Client: What surface of the target does my nanobody cover? The target is the flagellar secretion chaperone FliS from Eubacteriales.

Target sequence: MIAKDPYKSYQQNAVLSAAPEELTTMLYQRLVKDLKLARESVEKKDIEAAHRCITHAQDIIAHLLDTLDTSYEVGQNLQLMYDYMNRRLVEANIKKDPEILREIAGYAAELRDTWVQAVKQVKTGVAAGS

Starting nanobody: QVQLQESGGGLVQAGGSLRLSCAASGSIGVIDYMGWYRQAPGKQRELVAAITRGGSTKYANSVKGRFTISRDNAANTVYLQMNSLKPEDTAVYYCNVKEISPELPITSYWGQGTQVTVSS

A model of the two together, with the target as the first chain:
């Protein structure tokens, strides 16, 4: 019998109440976590866990692609990045290659940080009235 | 589990209009992506239109200006207004939604499909 983790309950409520931009932040955070856990799983030779983490990371990327607005140049550049990450993750899952997972986790972390900064700038700009 | 209820298909003359709807029920998370796909006999399924919870839309080039996707977030229902229909629009139309569960798994659900037939 596994006791329910209070942190999980808090996170679950946050998803249900998240604004669209907050949900995107949560997806990037989970993407980074999945890729780091996938790399750790590969290094421990836990192939089943690596597969689960890589597959979920791919699901997140597919969702980000589906919801991406490519009418702007930034969206077109993101599409190219997401496509690259997905192709590399397919290879990483086949080969169980921890170096690919490290590379893609790095890109995911950069995307997360860039997104968080962009959301912060929009909220700060609105509050400042400039 | 999410259940999808599709309606609005049928037979229509070229130049006519139809409105498809798809209601999602049973979600334990948020329905972020809602879309319409179609498949004509002997062809691959293709995206027709999609809409996000925030209101961003995508359209296939072949339907731009003729089809309009919209959604009612409170009802978890997506609509496809199809105007100026052409025989080439004849296909089975499928509703697709993606639910993000509270623990962040993403699950895709597909409707059973509804036939749209456009006669010349």
């Amino acid at each position: 019998m596994i006791a329910k983790d209070p942190y999980k309950s808090y996170q679950q409520n946050a998803v249900l109440s998240a604004a669209p931009e907050e949900l995107t932040t949560m997806l990037y955070q989970r993407l980074v976590k999945d890729l780091k856990l996938a790399r750790e799983s590969v290094e421990k030779k836990d192939i089943e866990a690596a597969h689960r983490c890589i597959t979920h990371a791919q699901d997140i990327i597919a969702h980000l692609l589906d919801t991406l607005d490519t009418s702007y140049e930034v969206g077109q550049n993101l599409q190219l990045m997401y496509d690259y990450m997905n192709r590399r993750l397919v290879e990483a899952n086949i080969k169980k290659d921890p170096e690919i997972l490290r590379e893609i986790a790095g890109y995911a972390a950069e995307l997360r940080d860039t997104w968080v900064q962009a959301v912060k700038q929009v909220k700060t700009g609105v509050a400042a009235g400039s | 589990q999410v259940q999808l209820q599709e309606s609005g298909g049928g037979l229509v003359q070229a130049g006519g209009s139809l409105r498809l709807s798809c209601a999602a029920s049973g979600s334990i998370g948020v329905i972020d992506y809602m879309g319409w796909y179609r498949q004509a006999p002997g062809k691959q399924r293709e995206l027709v239109a999609a809409i996000t919870r925030g209101g961003s839309t995508k359209y296939a080039n072949s339907v731009k200006g003729r089809f309009t996707i919209s959604r009612d977030n409170a009802a978890n229902t997506v609509y496809l207004q199809m105007n100026s229909l052409k025989p080439e629009d004849t296909a089975v139309y499928y509703c697709n939604v993606k639910e993000i569960s509270p623990e962040l798994p993403i699950t895709s659900y597909w409707g059973q499909g509804t036939q749209v037939t456009v006669s010349s």

Consultant: It covers a mostly helical patch, spanning the target's Gln12 to Arg30 and His56 to Leu68, with all three CDR loops taking part. Numbering is sequential along each chain, with no antibody scheme. Every structure and binding effect here is computed, not measured.

Client: Is the Lys98→Thr variant expected to keep, gain or lose binding?

Consultant: It is likely to lose a great deal. Lys98, in CDR3, forms a salt bridge with the target's Asp66. Threonine is short and uncharged, and the variant has no reliable docked position, which suggests that this charge pair anchors the binder.

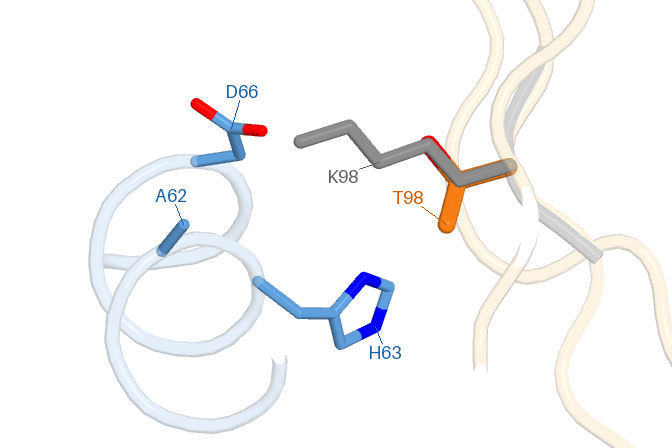
Lys98→Thr overlaid on the earlier pose near target Ala62, His63 and Asp66, with the old side chain gray, the new one orange and target residues blue. Throughout, dashed lines are the polar contacts of just the one model drawn; only those that persist from model to model count as bonds in the text.

Client: How does Asp32→Leu stack up against the current lead, still the starting design?

Consultant: Far behind it, by prediction. Asp32, in CDR1, rests against the target's His63 and hydrogen-bonds to it. Leucine's side chain cannot make that bond, and the binding geometry becomes uncertain.

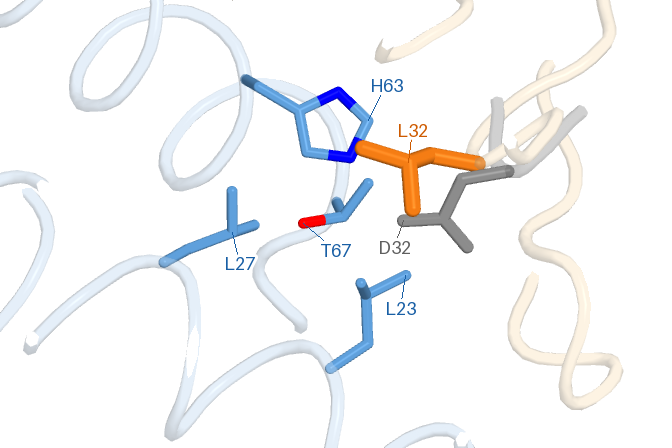
Asp32→Leu overlaid on the earlier pose near target Leu23, Leu27, His63 and Thr67.

Client: Is binding lower or higher after Tyr33→Met?

Consultant: Much lower, as modelled. Tyr33, in CDR1, lies against the target's Asp66 and Thr67. Methionine touches both too, so the contacts don't explain the drop. A flat, rigid ring may fit better than a flexible chain.

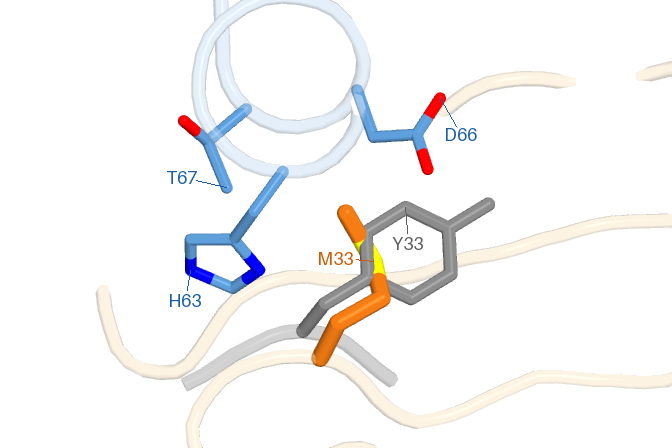
Tyr33→Met beside target His63, Asp66 and Thr67.

Client: I'm thinking about Ser101→Lys. Worth it?

Consultant: Probably not; binding is predicted to fall. This CDR3 serine grazes the target's Val15, whereas lysine grazes its Arg30. The binder's Pro102 and Pro105 gain contact with target Val15 and His56 respectively, but its Leu104 loses both the packing against Arg30 and a backbone hydrogen bond to His56. A positive charge near arginine may unsettle the loop.

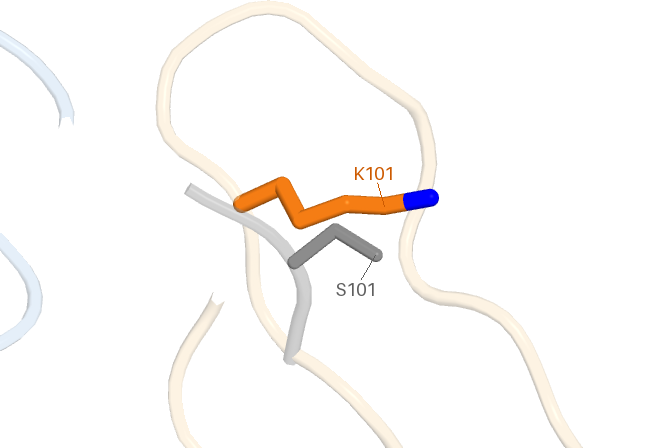
Ser101→Lys, with no target residue close enough to be drawn.

Client: Should I expect Gly29→Ser to keep, gain or lose binding?

Consultant: Expect a large loss. Gly29, in CDR1, only brushes the target's Leu16, yet with serine the binder cannot be placed reliably. So light a contact explains little; perhaps the loop needs glycine's backbone freedom or its small size.

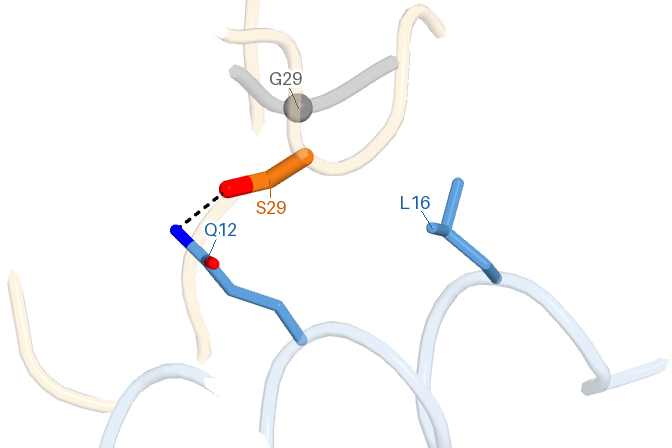
Gly29→Ser near target Gln12 and Leu16.

Client: How does Glu103→Tyr compare with the current lead?

Consultant: It is predicted to fall far behind. Glu103, in CDR3, hydrogen-bonds through its backbone to the target's Arg30. Tyrosine instead lies against target Lys8 and Gln11, bonding to the Lys8 backbone. The binder's Ile28 and Pro102 pick up target Gln12 and Gln11 respectively, but its Leu104 again loses Arg30 and His56. The new contacts seem a poor trade for the old.

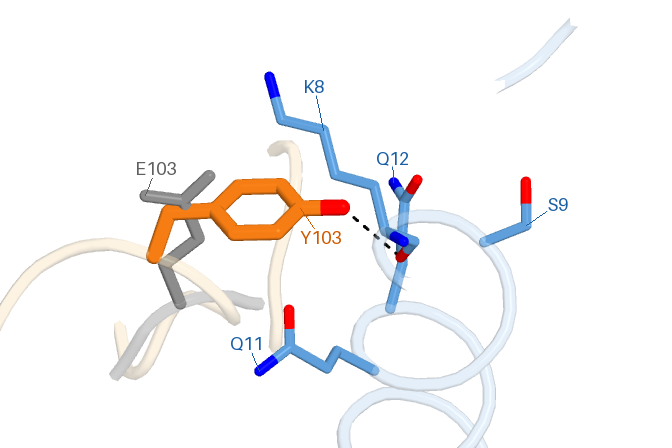
Glu103→Tyr with target Lys8, Ser9, Gln11 and Gln12.

Client: Does Leu104→Gly lower or raise binding?

Consultant: It lowers predicted binding. This CDR3 leucine nestles against the target's Val15 and Arg30, while its backbone bonds to His56. Glycine keeps none of this and takes over the backbone bond to Arg30 that the binder's Glu103 had. The missing hydrophobic side chain probably matters.

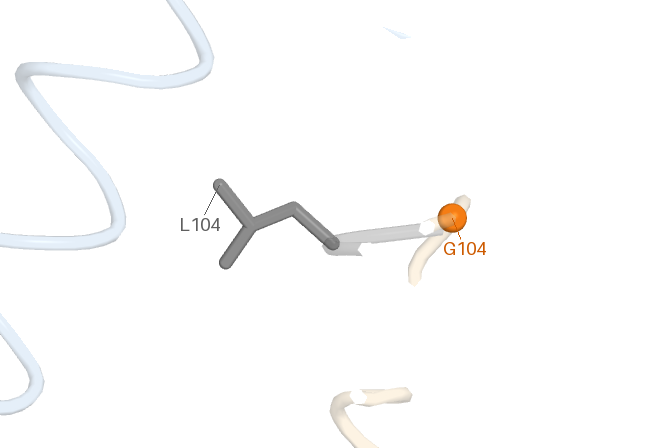
Leu104→Gly, with the old binder laid onto the new pose and no target residue close enough to be drawn.

Client: Is Tyr33→Arg worth trying?

Consultant: Probably not; a steep fall is predicted. Arginine still touches the target's Asp66 and Thr67, but forms no salt bridge with the aspartate. As with methionine, reaching the same neighbors is not enough, which points to tyrosine's shape.

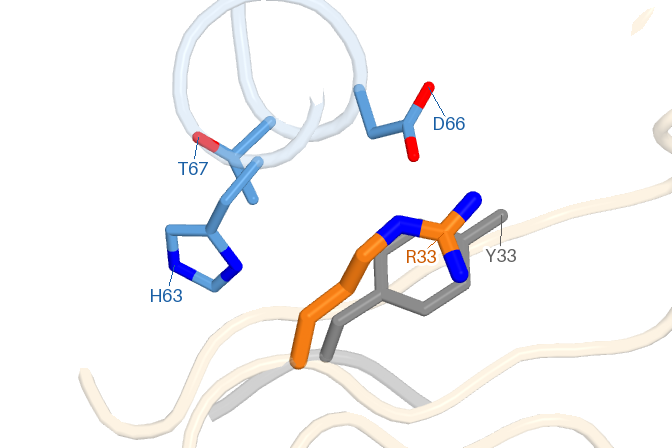
Tyr33→Arg beside target His63, Asp66 and Thr67.

Client: Would Pro102→Glu keep, gain or lose binding?

Consultant: It is likely to gain a great deal. Pro102, in CDR3, sits against the target's Gln12, while glutamate only skims Val15. The added contacts come elsewhere: the binder's Leu104 reaches target Met26, and its Ile106 reaches target Asp59. Removing proline's backbone constraint may let the loop settle more snugly. This variant becomes the current lead, and the change carries forward.

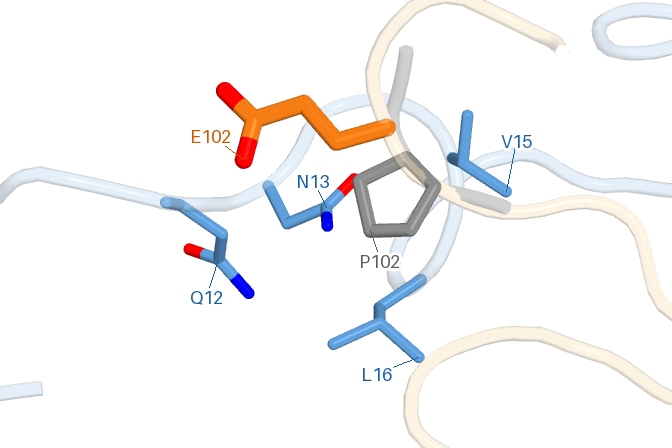
Pro102→Glu with target Gln12, Asn13, Val15 and Leu16.

Client: Where does Glu103→Leu stand against that lead?

Consultant: Behind it, in the predictions. The backbone bond to the target's Arg30 survives, so the contacts leave the loss unexplained. Both leucine and tyrosine remove a negative charge near that arginine, which may contribute, though no salt bridge is modelled.

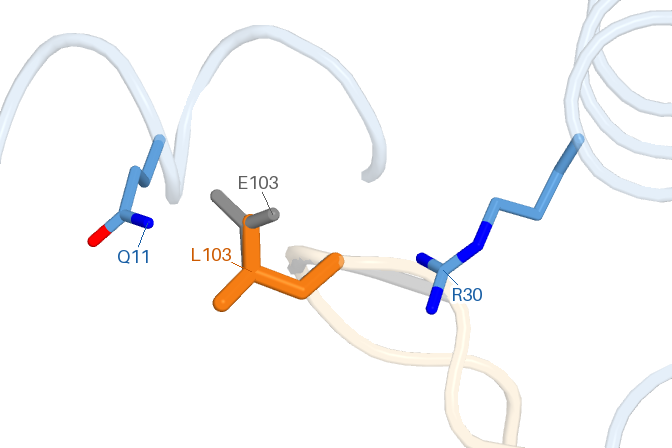
Glu103→Leu near target Gln11 and Arg30.

Client: Is binding lower or higher with Lys98→Ile?

Consultant: Much lower, by prediction. Isoleucine cannot replace the salt bridge to the target's Asp66, and no dependable binding arrangement emerges. With polar threonine and hydrophobic isoleucine faring alike, lysine's charge and reach are the likely requirement.

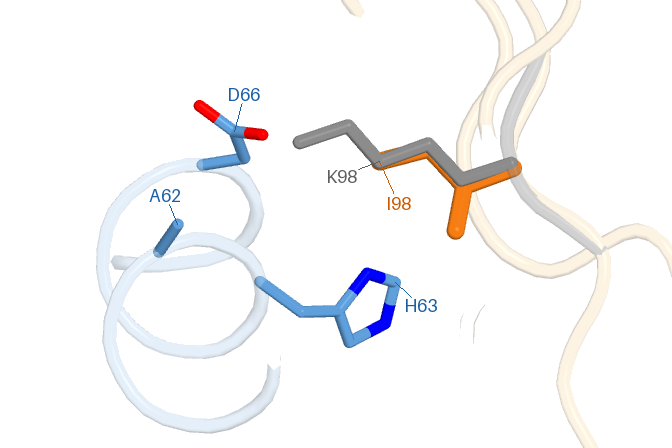
Lys98→Ile overlaid on the earlier pose near target Ala62, His63 and Asp66.

Client: What about Asp32→Ser? Worth making?

Consultant: Probably not; binding is expected to drop sharply. In the current lead, Asp32 presses against the target's Leu23 and His63 and hydrogen-bonds to the histidine. Serine keeps the bond but loses the packing. A hydrogen bond alone seems insufficient, so aspartate's size or charge probably counts too.

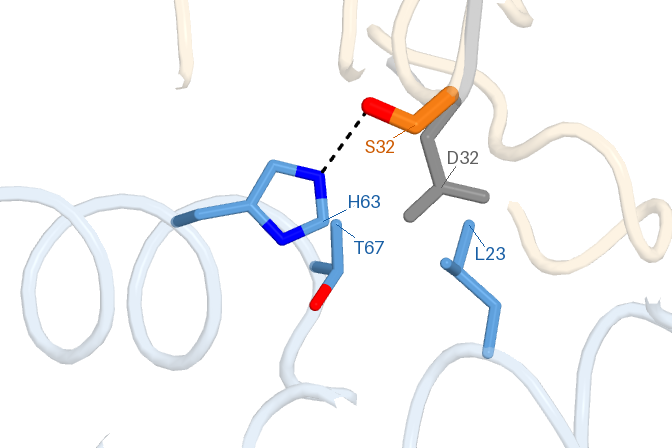
Asp32→Ser with target Leu23, His63 and Thr67.

Client: Is Lys58→His expected to keep, gain or lose binding?

Consultant: A large loss is likely. Lys58, in CDR2, hydrogen-bonds to the target's backbone at Leu65, Asp66 and Leu68, where a helix gives way to a loop. Its long, positive side chain suits the carbonyls exposed at a helix end. With histidine the binder docks differently: the ring touches target Ala18, Ala19, Pro20 and Asp69, bonding to Asp69 and the Ala18 backbone. These apparently cannot replace the original anchor.

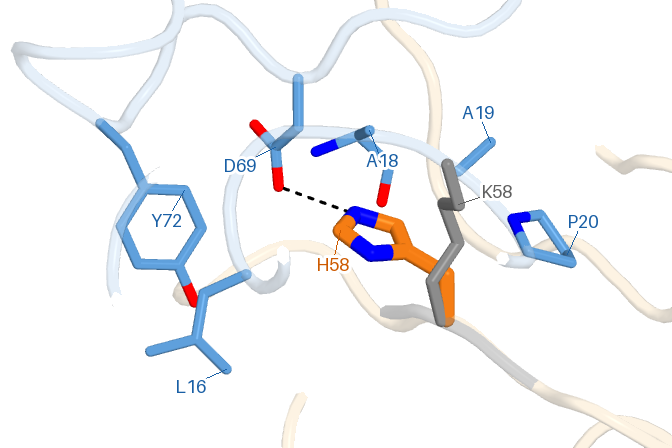
Lys58→His, with the old binder laid onto the new pose, near target Leu16, Ala18, Ala19, Pro20, Asp69 and Tyr72.

Client: How does Val30→Trp measure up to the current lead?

Consultant: It is predicted to trail far behind. The binder's Val30, in CDR1, makes hydrophobic contact with the target's Val15 and Leu16. With tryptophan there is no trustworthy placement, plausibly because the ring is too large for that space.

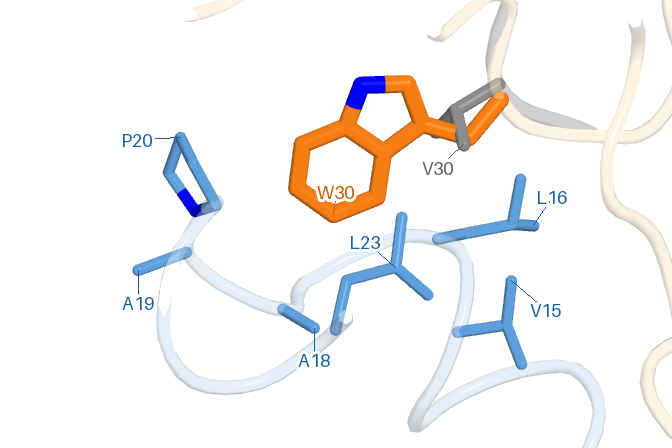
Val30→Trp with target Val15, Leu16, Ala18, Ala19, Pro20 and Leu23.

Client: Does binding go down or up after Leu104→Tyr?

Consultant: Far down, as computed. Leucine here meets the target's Met26 and Arg30 and keeps its backbone bond to His56; tyrosine holds no lasting contact. The binder's Glu102 gains target Gln11, and its Pro105 gains Arg30 and His56. However, binder Asp32, Arg53 and Ile100 lose their packing against target Leu23, Pro20 and His63 respectively. Taken with glycine, this suggests a site sized for a medium aliphatic side chain.

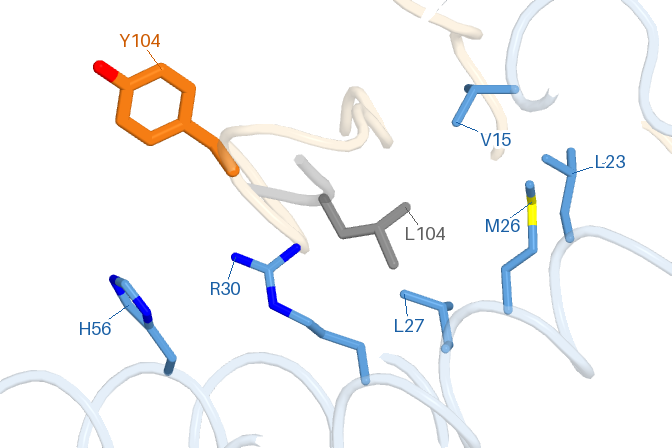
Leu104→Tyr with target Val15, Leu23, Met26, Leu27, Arg30 and His56.

Client: Is Asp32→Leu worthwhile now that Glu102 is in place?

Consultant: Probably not; a large fall is predicted again. Leucine might seem to suit the target's nearby Leu23, but it gives up the hydrogen bond to His63, and the docking is once more unresolved. The CDR3 change does not appear to relax the need for aspartate.

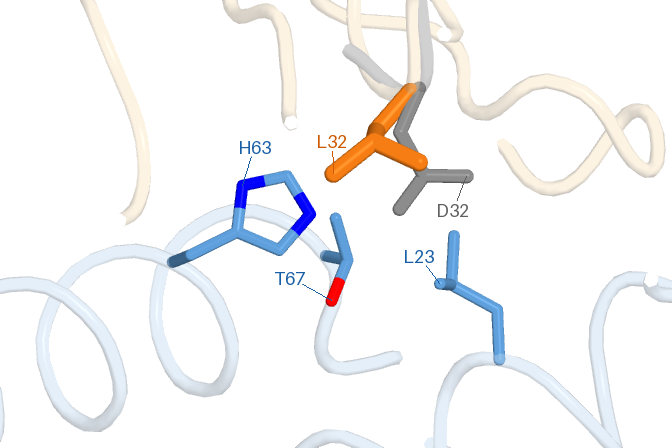
Asp32→Leu overlaid on the earlier pose near target Leu23, His63 and Thr67.

Client: Should Pro105→Phe keep, gain or lose binding?

Consultant: It is likely to gain. Pro105, in CDR3, makes only glancing contact with the target's His56. Phenylalanine rests properly against it, and the binder's Leu104 regains contact with target Val15. An aromatic ring is a natural partner for histidine, though removing proline may help too. This variant becomes the current lead.

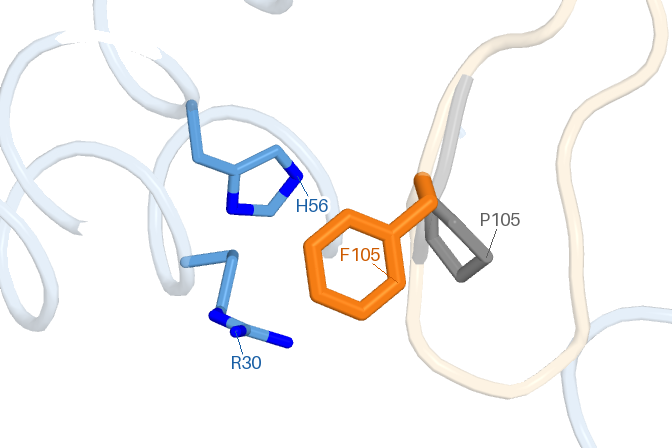
Pro105→Phe with target Arg30 and His56.

Client: Which design is best overall?

Consultant: The one carrying Pro102→Glu + Pro105→Phe. It is predicted to bind far better than the start, and its interface is modelled with confidence. In it, Glu102 touches the target's Gln12, and Leu104 also reaches target Leu27.

Final nanobody: QVQLQESGGGLVQAGGSLRLSCAASGSIGVIDYMGWYRQAPGKQRELVAAITRGGSTKYANSVKGRFTISRDNAANTVYLQMNSLKPEDTAVYYCNVKEISEELFITSYWGQGTQVTVSS

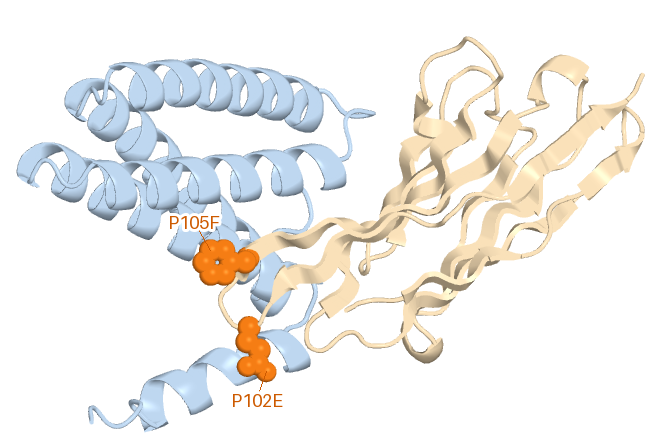
The whole final complex, with the target pale blue, the binder pale orange and the side chains that differ from the start as orange spheres.

Client: So what does this target want from a binder?

Consultant: The predictions favor three polar anchors on the binder: Lys98 paired with target Asp66, Asp32 against target His63, and Lys58 at the target backbone around Leu65 to Leu68. Around them, they favor the binder's aromatic Tyr33, compact hydrophobic Val30 and Gly29.

In CDR3, they favor a medium aliphatic Leu104 against target Val15, Met26, Leu27 and Arg30, and an aromatic Phe105 against target His56. Glutamate is the preferred residue of those tried at binder positions 102 and 103. The binder's Thr52, Arg53, Ile100 and Ile106 also make contacts, but their preferences are untested.

The predictions argue against replacing the anchors or Tyr33, adding a side chain at 29, putting lysine at 101, placing bulky rings at 30, 103 or 104, or stripping the side chain from 104. Both predicted gains come from replacing a CDR3 proline while leaving the anchors intact.